Researcher: Which surface of the target does this nanobody cover?

Modeller: It covers a largely nonpolar helix face and the edge of a neighbouring strand on the Orphans transcription factor from Zea, or a domain of it. All structures and binding effects here are computed and would need experiments to confirm them.

Researcher: The target sequence is: MATQSPHVLVVDHSRVDCLVASIVLNSFNIRVTVAGGAMEALEFLDANNSHVDLILTDYCMPDMTGYDLLREVKESPRLKHIPVVITCTDVIPERIIECFEGGAEEYMIKPLKVSDVPRILSYM

The starting binder is: QLQLVESGGGLVQAGGSMRLSCAASGSISDATMGWHRQAPGKQRELVAAIEDDLTVYDDSVKGRFTISRDNTKNTVYLQMNSLKVEDTAVYYCARYAFDDTWRTYWGQGTQVTVSS

Structure prediction before any mutation:
Amino acid sequence: MATQSPHVLVVDHSRVDCLVASIVLNSFNIRVTVAGGAMEALEFLDANNSHVDLILTDYCMPDMTGYDLLREVKESPRLKHIPVVITCTDVIPERIIECFEGGAEEYMIKPLKVSDVPRILSYM
Amino acid sequence: QLQLVESGGGLVQAGGSMRLSCAASGSISDATMGWHRQAPGKQRELVAAIEDDLTVYDDSVKGRFTISRDNTKNTVYLQMNSLKVEDTAVYYCARYAFDDTWRTYWGQGTQVTVSS
Repeated sequence: MATQSPHVLVVDHSRVDCLVASIVLNSFNIRVTVAGGAMEALEFLDANNSHVDLILTDYCMPDMTGYDLLREVKESPRLKHIPVVITCTDVIPERIIECFEGGAEEYMIKPLKVSDVPRILSYM
Repeated sequence: QLQLVESGGGLVQAGGSMRLSCAASGSISDATMGWHRQAPGKQRELVAAIEDDLTVYDDSVKGRFTISRDNTKNTVYLQMNSLKVEDTAVYYCARYAFDDTWRTYWGQGTQVTVSS
């Protein structure tokens, strides 16, 4: 059997940002699943046949933020091993501190760039 | 096997315009297509992509480049206006395969050289 490529769950309500992330990650042979919000992401993660090596989530999403998603993941005994990277358009120190205290690996500024991918791979 | 063939590249003076074409050997109606470029000594980088009616652009080309497609001709275009010397690169057409293999199909590239 061929070895599986790494699998990233991209969580973002912006179709533009999802497409950019998918293209950039795919250029490194990373499999991408897209969820348009935190609830959709949690539904995917609850499926028994899913395997996710990293979650890349936007912070500013309606209803549930990326921080709320981070908390749900890290509070779950089954999911807490999955590294979470937060993305946002802005540098906001209080938000950055909150995310790291919540267990995020990193807080990245959008848009995702090719140069960011080696660092993302390092967390897996 | 899907083939992508780029054309339209060449030498152009700064401030000029050029249109690149990418002819696909099969249907692109449901495909996500894009253009990437690689300058000497640099990594291949996304320039623009199109999925249905959604377009995305690198910040360095916004307002100057326009990606478009003609599904009846299985062709993707990149209209490049207000060209700068830093746009000099080999431009590659891409089709992204969001299947279990997650591989991108590339053309062989077309050289664009912008002279001052």

What comes of changing the binder's leucine 54 to tryptophan in CDR2 and tryptophan 102 to isoleucine in CDR3?

Modeller: Predicted affinity falls, so the start remains the baseline. Leu54 rests against target Arg15, Val16 and Leu19, whereas Trp54 only grazes Val16. Position 102 trades target Asn26, Arg31 and Val32 for Leu19, Ser22 and Val34 as the binder shifts. Neither replacement can be blamed alone.

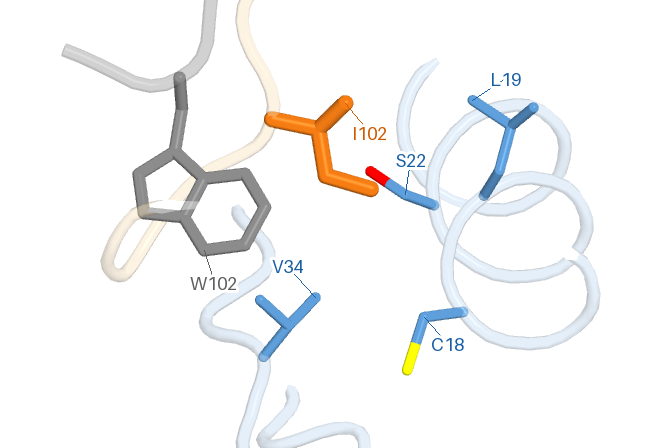
Tryptophan 102 to isoleucine, old binder overlaid on the new pose, with the old side chain gray, the new orange, and target Cys18, Leu19, Ser22 and Val34 blue. These views use one predicted model apiece and draw its polar contacts as dashes; the text goes by what most predictions agree on, which may be fewer bonds.

Researcher: And aspartate 100 to threonine with tryptophan 102 to glycine, both in CDR3?

Modeller: This variant ranks higher and becomes the baseline. Gly102 gives up the ring's packing but keeps the backbone hydrogen bond to target Asn26, while position 100 stays peripheral. Binder Thr101 and Thr104 gain hydrogen bonds to target Ser5 and the Asn26 backbone, respectively, although salt bridges to target Arg15 and Lys113 disappear. The pair may let the loop settle more comfortably.

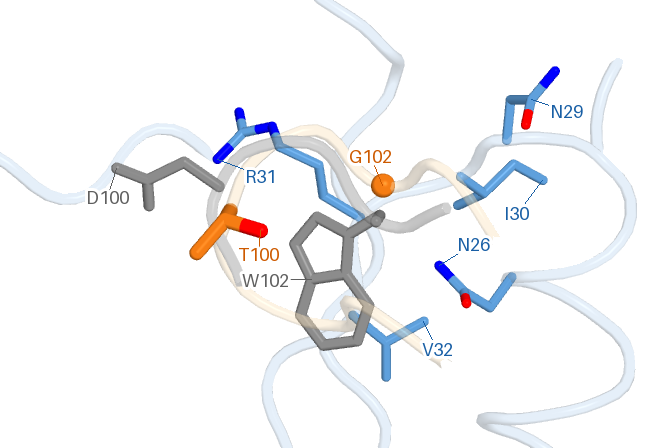
Tryptophan 102 to glycine and aspartate 100 to threonine, with target Asn26, Asn29, Ile30, Arg31 and Val32.

Researcher: In that same loop, what about alanine 97 to leucine with phenylalanine 98 to isoleucine?

Modeller: Together they are predicted to be harmless, but the baseline stays. Both backbone hydrogen bonds, to target Asn26 and Val32, survive. Position 98 loses target Leu19 and Ile23, perhaps offset by binder Thr32 meeting Ile23 and binder Tyr96 meeting Asn26.

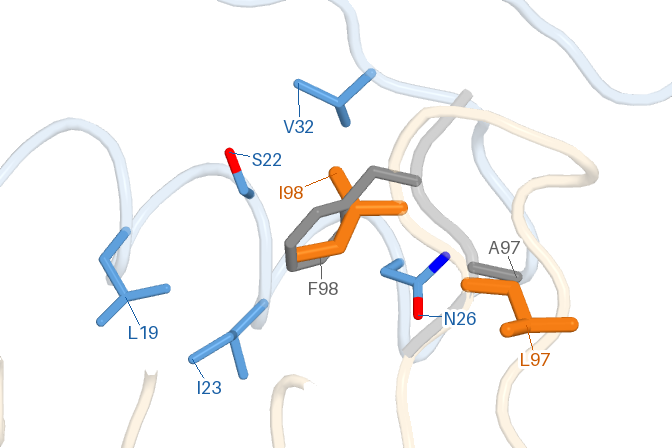
Phenylalanine 98 to isoleucine and alanine 97 to leucine, with target Leu19, Ser22, Ile23, Asn26 and Val32.

Researcher: How about tyrosine 96 to leucine with phenylalanine 98 to threonine?

Modeller: The calculation strongly disfavors them. These CDR3 rings cover the target helix, both touching Ile23, and without them the binder has no reliable placement. Lost aromatic surface is a plausible cause.

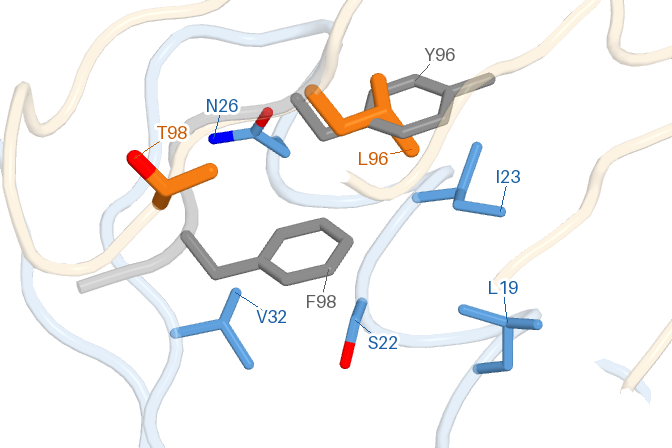
Phenylalanine 98 to threonine and tyrosine 96 to leucine, overlaid on the baseline pose near target Leu19, Ser22, Ile23 and Asn26.

Researcher: What does threonine 101 to serine do?

Modeller: Predicted affinity is essentially unchanged, and Thr101 stays. Its backbone hydrogen bond to target Ser5 gives way to faint contact with Ser5 and Arg31, suggesting that this bond contributes little.

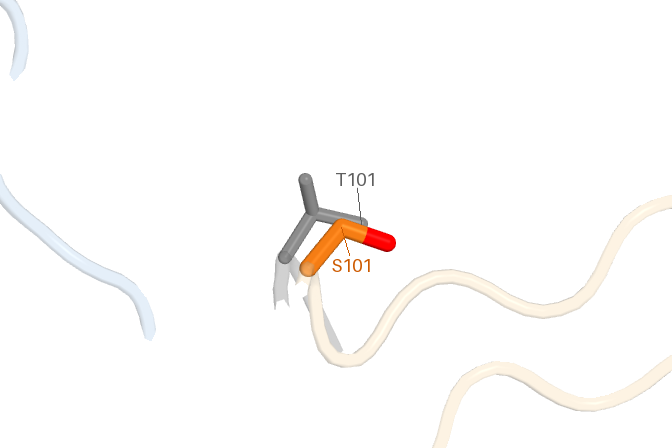
Threonine 101 to serine, with no target residue near enough to draw.

Researcher: And leucine 54 to valine with threonine 104 to arginine?

Modeller: The pair ranks far lower. In the baseline, Leu54 lies against target Arg15 and Leu19, and Thr104 in CDR3 hydrogen bonds to target Asn26. The variant's contacts are uncertain. Valine may be too short, arginine too bulky for the hydroxyl's role, or both.

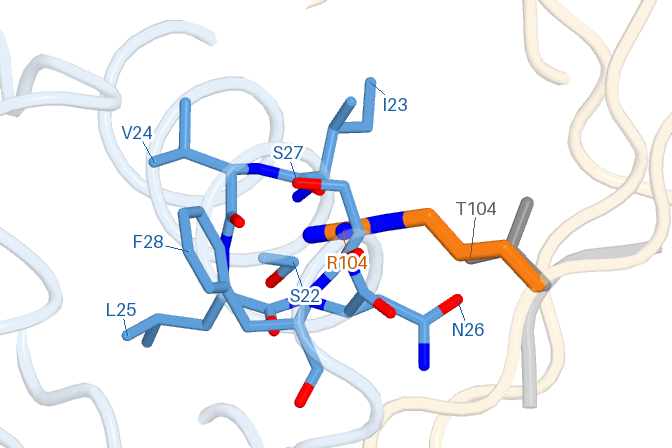
Threonine 104 to arginine, overlaid on the baseline pose beside target Ser22 through Phe28.

Researcher: What about tyrosine 96 to isoleucine alone?

Modeller: It is predicted to be very harmful. Tyr96 leans on target Ile23, and with isoleucine no dependable arrangement emerges. Being hydrophobic is apparently not enough here.

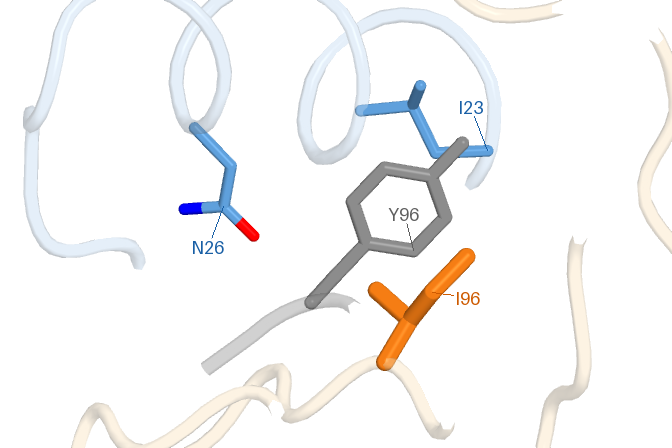
Tyrosine 96 to isoleucine, with target Ile23 and Asn26.

Researcher: How does arginine 103 to methionine fare in CDR3?

Modeller: It ranks about level and is not carried forward. Either side chain only brushes target Asn26 and Asn29, so the positive charge seems dispensable.

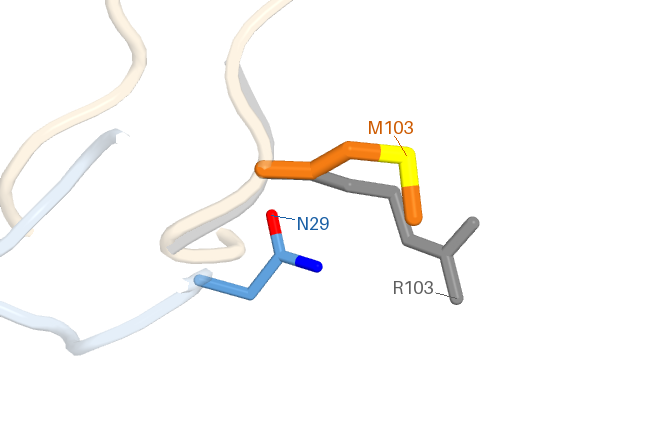
Arginine 103 to methionine, with target Asn29.

Researcher: What follows from glutamate 51 to tyrosine in CDR2 with phenylalanine 98 to glutamine?

Modeller: Predicted affinity falls sharply. Both original residues touch target Leu19, and Phe98 also covers target Ser22, Ile23 and Asn26. The variant cannot be placed with confidence. Polar glutamine may suit that greasy patch poorly, though the added tyrosine could also interfere.

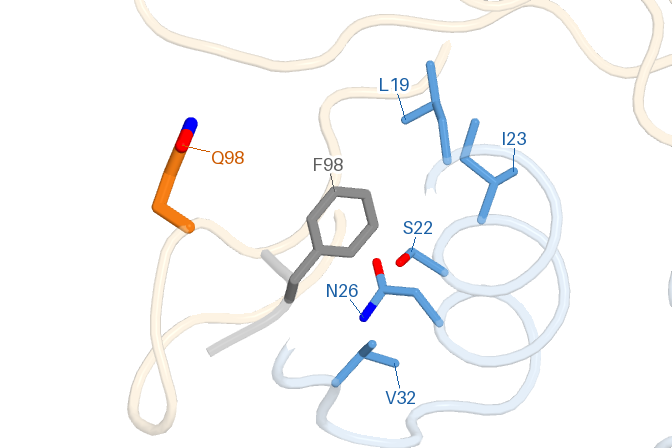
Phenylalanine 98 to glutamine, overlaid on the baseline pose near target Leu19, Ser22, Ile23, Asn26 and Val32.

Researcher: And phenylalanine 98 to leucine with threonine 101 to tryptophan?

Modeller: They are predicted to impair binding. Leu98 keeps target Ser22 and Asn26 but loses Leu19, Ile23 and the backbone bond to Val32. Trp101 exchanges the bond to target Ser5 for packing against Arg31, and binder Gly102 lets go of target Asn26. The new packing seemingly cannot repay those losses.

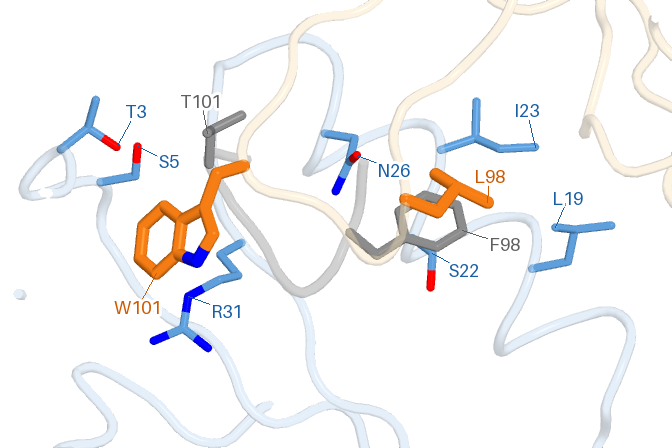
Phenylalanine 98 to leucine and threonine 101 to tryptophan, with target Ser5, Leu19, Ser22, Ile23, Asn26 and Arg31.

Researcher: What about tyrosine 96 to asparagine?

Modeller: It is heavily disfavored by the calculation. The ring that meets target Ile23 is gone, and no trustworthy pose remains. A small amide probably covers that nonpolar side chain poorly.

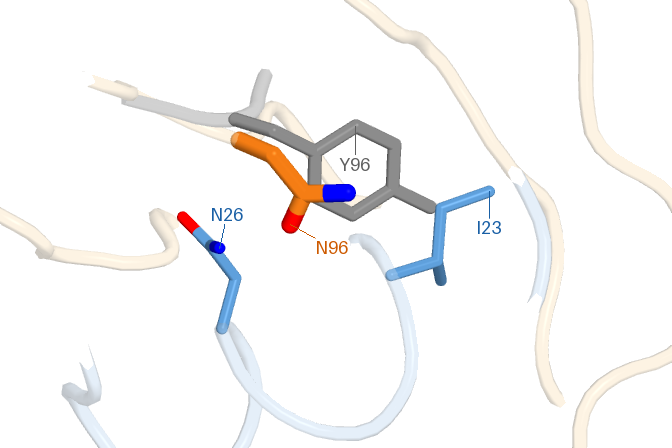
Tyrosine 96 to asparagine, with target Ile23 and Asn26.

Researcher: How about alanine 49 to serine in CDR2 with glycine 102 to glutamate?

Modeller: This variant ranks much lower. Ala49 sits at the fringe of target Ile23, and the Gly102 backbone bonds to target Asn26. The new contacts are unresolved, so the cause could be polarity at 49, bulk and charge at 102, or both.

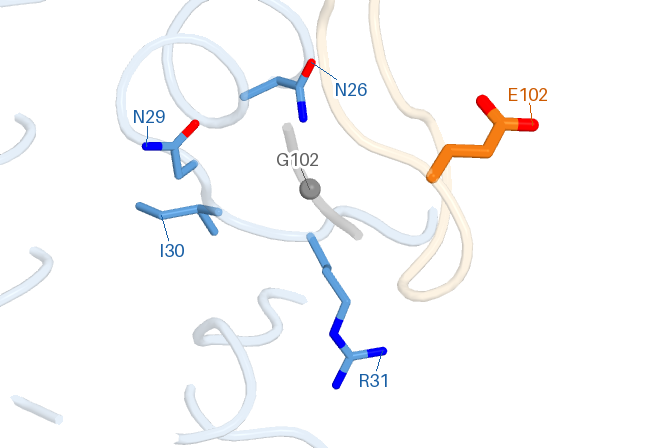
Glycine 102 to glutamate, overlaid on the baseline pose near target Asn26, Asn29, Ile30 and Arg31.

Researcher: And arginine 103 to leucine?

Modeller: The calculation is indifferent, so Arg103 stays. Leucine turns a glancing touch on target Asn29 into packing, but a hydrocarbon probably gains little against that polar loop residue.

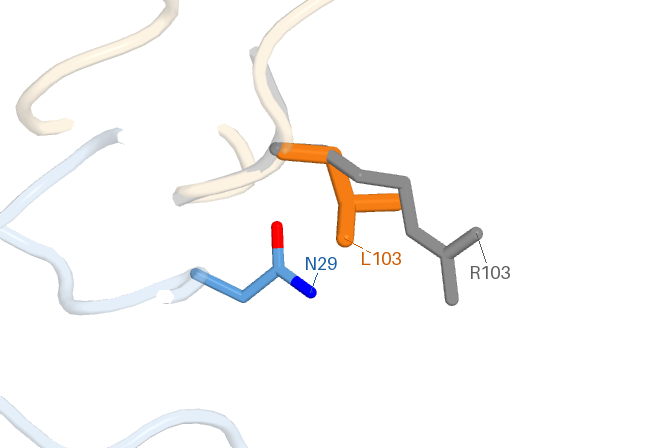
Arginine 103 to leucine, with target Asn29.

Researcher: What does aspartate 99 to lysine do in CDR3?

Modeller: Predicted affinity rises, and Lys99 joins the baseline. Both residues only skim target Arg31, Val32 and Thr33, so the contacts do not explain why reversing the charge helps.

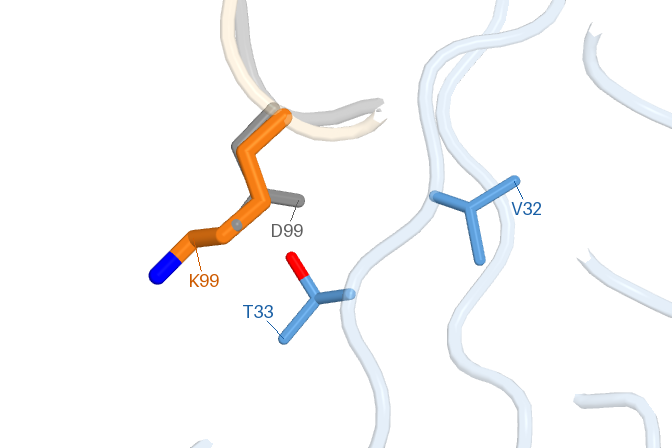
Aspartate 99 to lysine, with target Val32 and Thr33.

Researcher: From there, what about tyrosine 96 to threonine?

Modeller: It is predicted to be harmful. Thr96 touches target Asn26 instead of Ile23, and binder Phe98 loses Ile23 too. Binder Thr32 and Trp106 pick up target Ile23 and Ser27, respectively, without making up the difference. The tyrosine may both cover the helix and support its neighbouring ring.

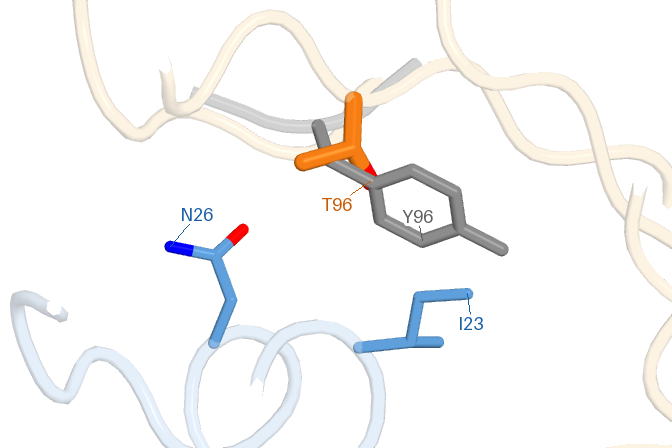
Tyrosine 96 to threonine, with target Ile23 and Asn26.

Researcher: And glycine 102 to threonine?

Modeller: That ranks lower. In this baseline, Gly102 bonds backbone to backbone with target Ile30. Thr102 makes no lasting contact, and binder Thr104 loses its bond to the target's Asn26 backbone. Glycine may permit a loop shape that a branched side chain resists.

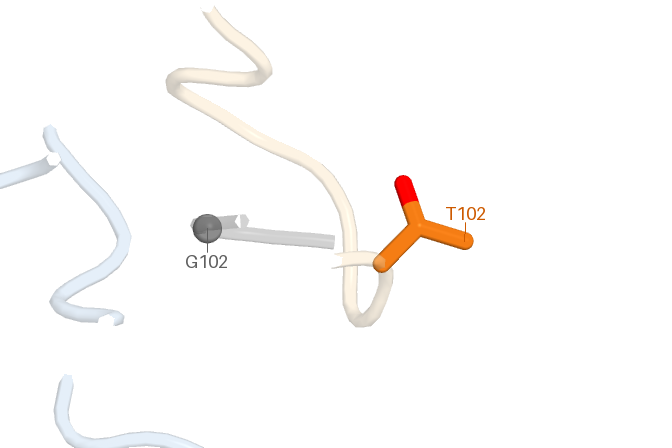
Glycine 102 to threonine, old binder overlaid on the new pose, with no target residue near enough to draw.

Researcher: How does phenylalanine 98 to isoleucine fare by itself?

Modeller: Predicted affinity falls. Ile98 retains target Ser22, Ile23 and Asn26 but loses Leu19 and the Val32 backbone bond, suggesting that the ring's reach matters. Binder Val56 also loses target Val16, and new contacts with target Ile23 and Ser27 do not compensate. The level result with Ile98 earlier involves Leu97 and Asp99, so context appears to count.

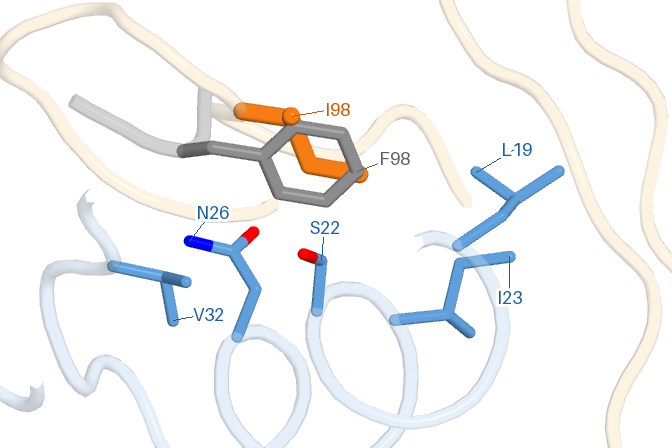
Phenylalanine 98 to isoleucine, with target Leu19, Ser22, Ile23, Asn26 and Val32.

Researcher: What about alanine 97 to aspartate?

Modeller: It is predicted to improve binding and is kept. Ala97 hardly reaches target Asn26 in this baseline, whereas the Asp97 backbone hydrogen bonds to it. The binder's Lys99 backbone gains a bond to target Arg31, though binder Thr104 loses one to the Asn26 backbone. Since the gains use the binder's main chain, aspartate may act by shaping the loop.

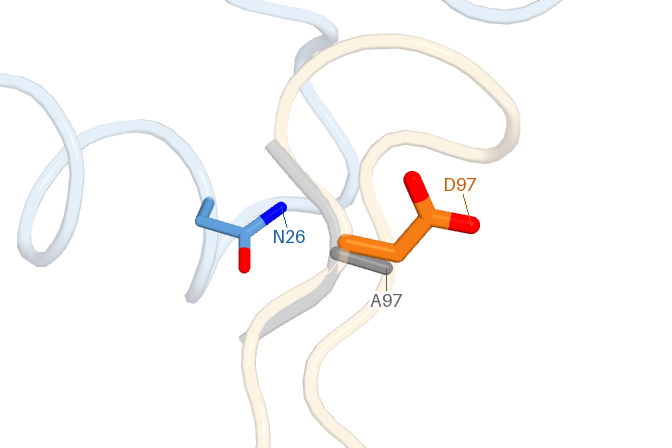
Alanine 97 to aspartate, with target Asn26.

Researcher: Which design ranks highest overall?

Modeller: That last variant, which ranks far above the start and has a confidently predicted interface. It carries Asp97, Lys99, Thr100 and Gly102, and reads: QLQLVESGGGLVQAGGSMRLSCAASGSISDATMGWHRQAPGKQRELVAAIEDDLTVYDDSVKGRFTISRDNTKNTVYLQMNSLKVEDTAVYYCARYDFKTTGRTYWGQGTQVTVSS

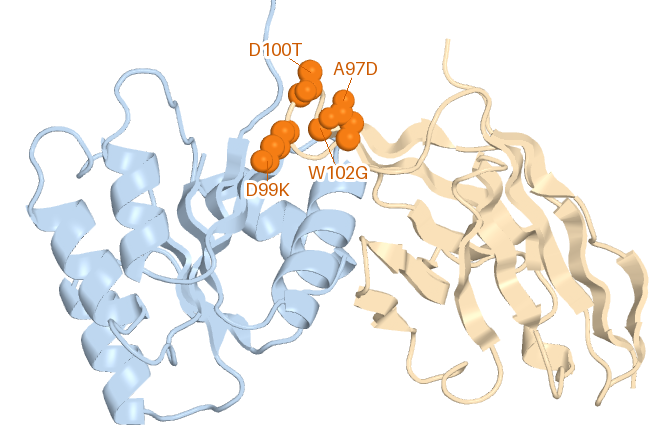
The final complex, target pale blue and binder pale orange, with side chains that differ from the start as orange spheres.

Researcher: What does this target want from a binder?

Modeller: The predictions favor aromatic cover of its helix, with binder Tyr96 on target Ile23 and binder Phe98 across target Leu19, Ser22, Ile23 and Asn26. Binder Leu46, Glu51, Leu54 and Val56 extend the packing along that helix, and binder Asp53 forms a salt bridge with target Arg15, though no variant isolates their contributions.

They also favor a CDR3 whose backbone reaches target Asn26, Arg31 and Val32, with aspartate at 97, lysine at 99 and glycine at 102, while binder Thr104 adds a hydrogen bond to Asn26. Binder position 101 tolerates serine, and 103 tolerates methionine or leucine. The replacements to avoid, by these predictions, are smaller nonaromatic residues at 96 or 98, and threonine, or possibly other side chains, in place of Gly102.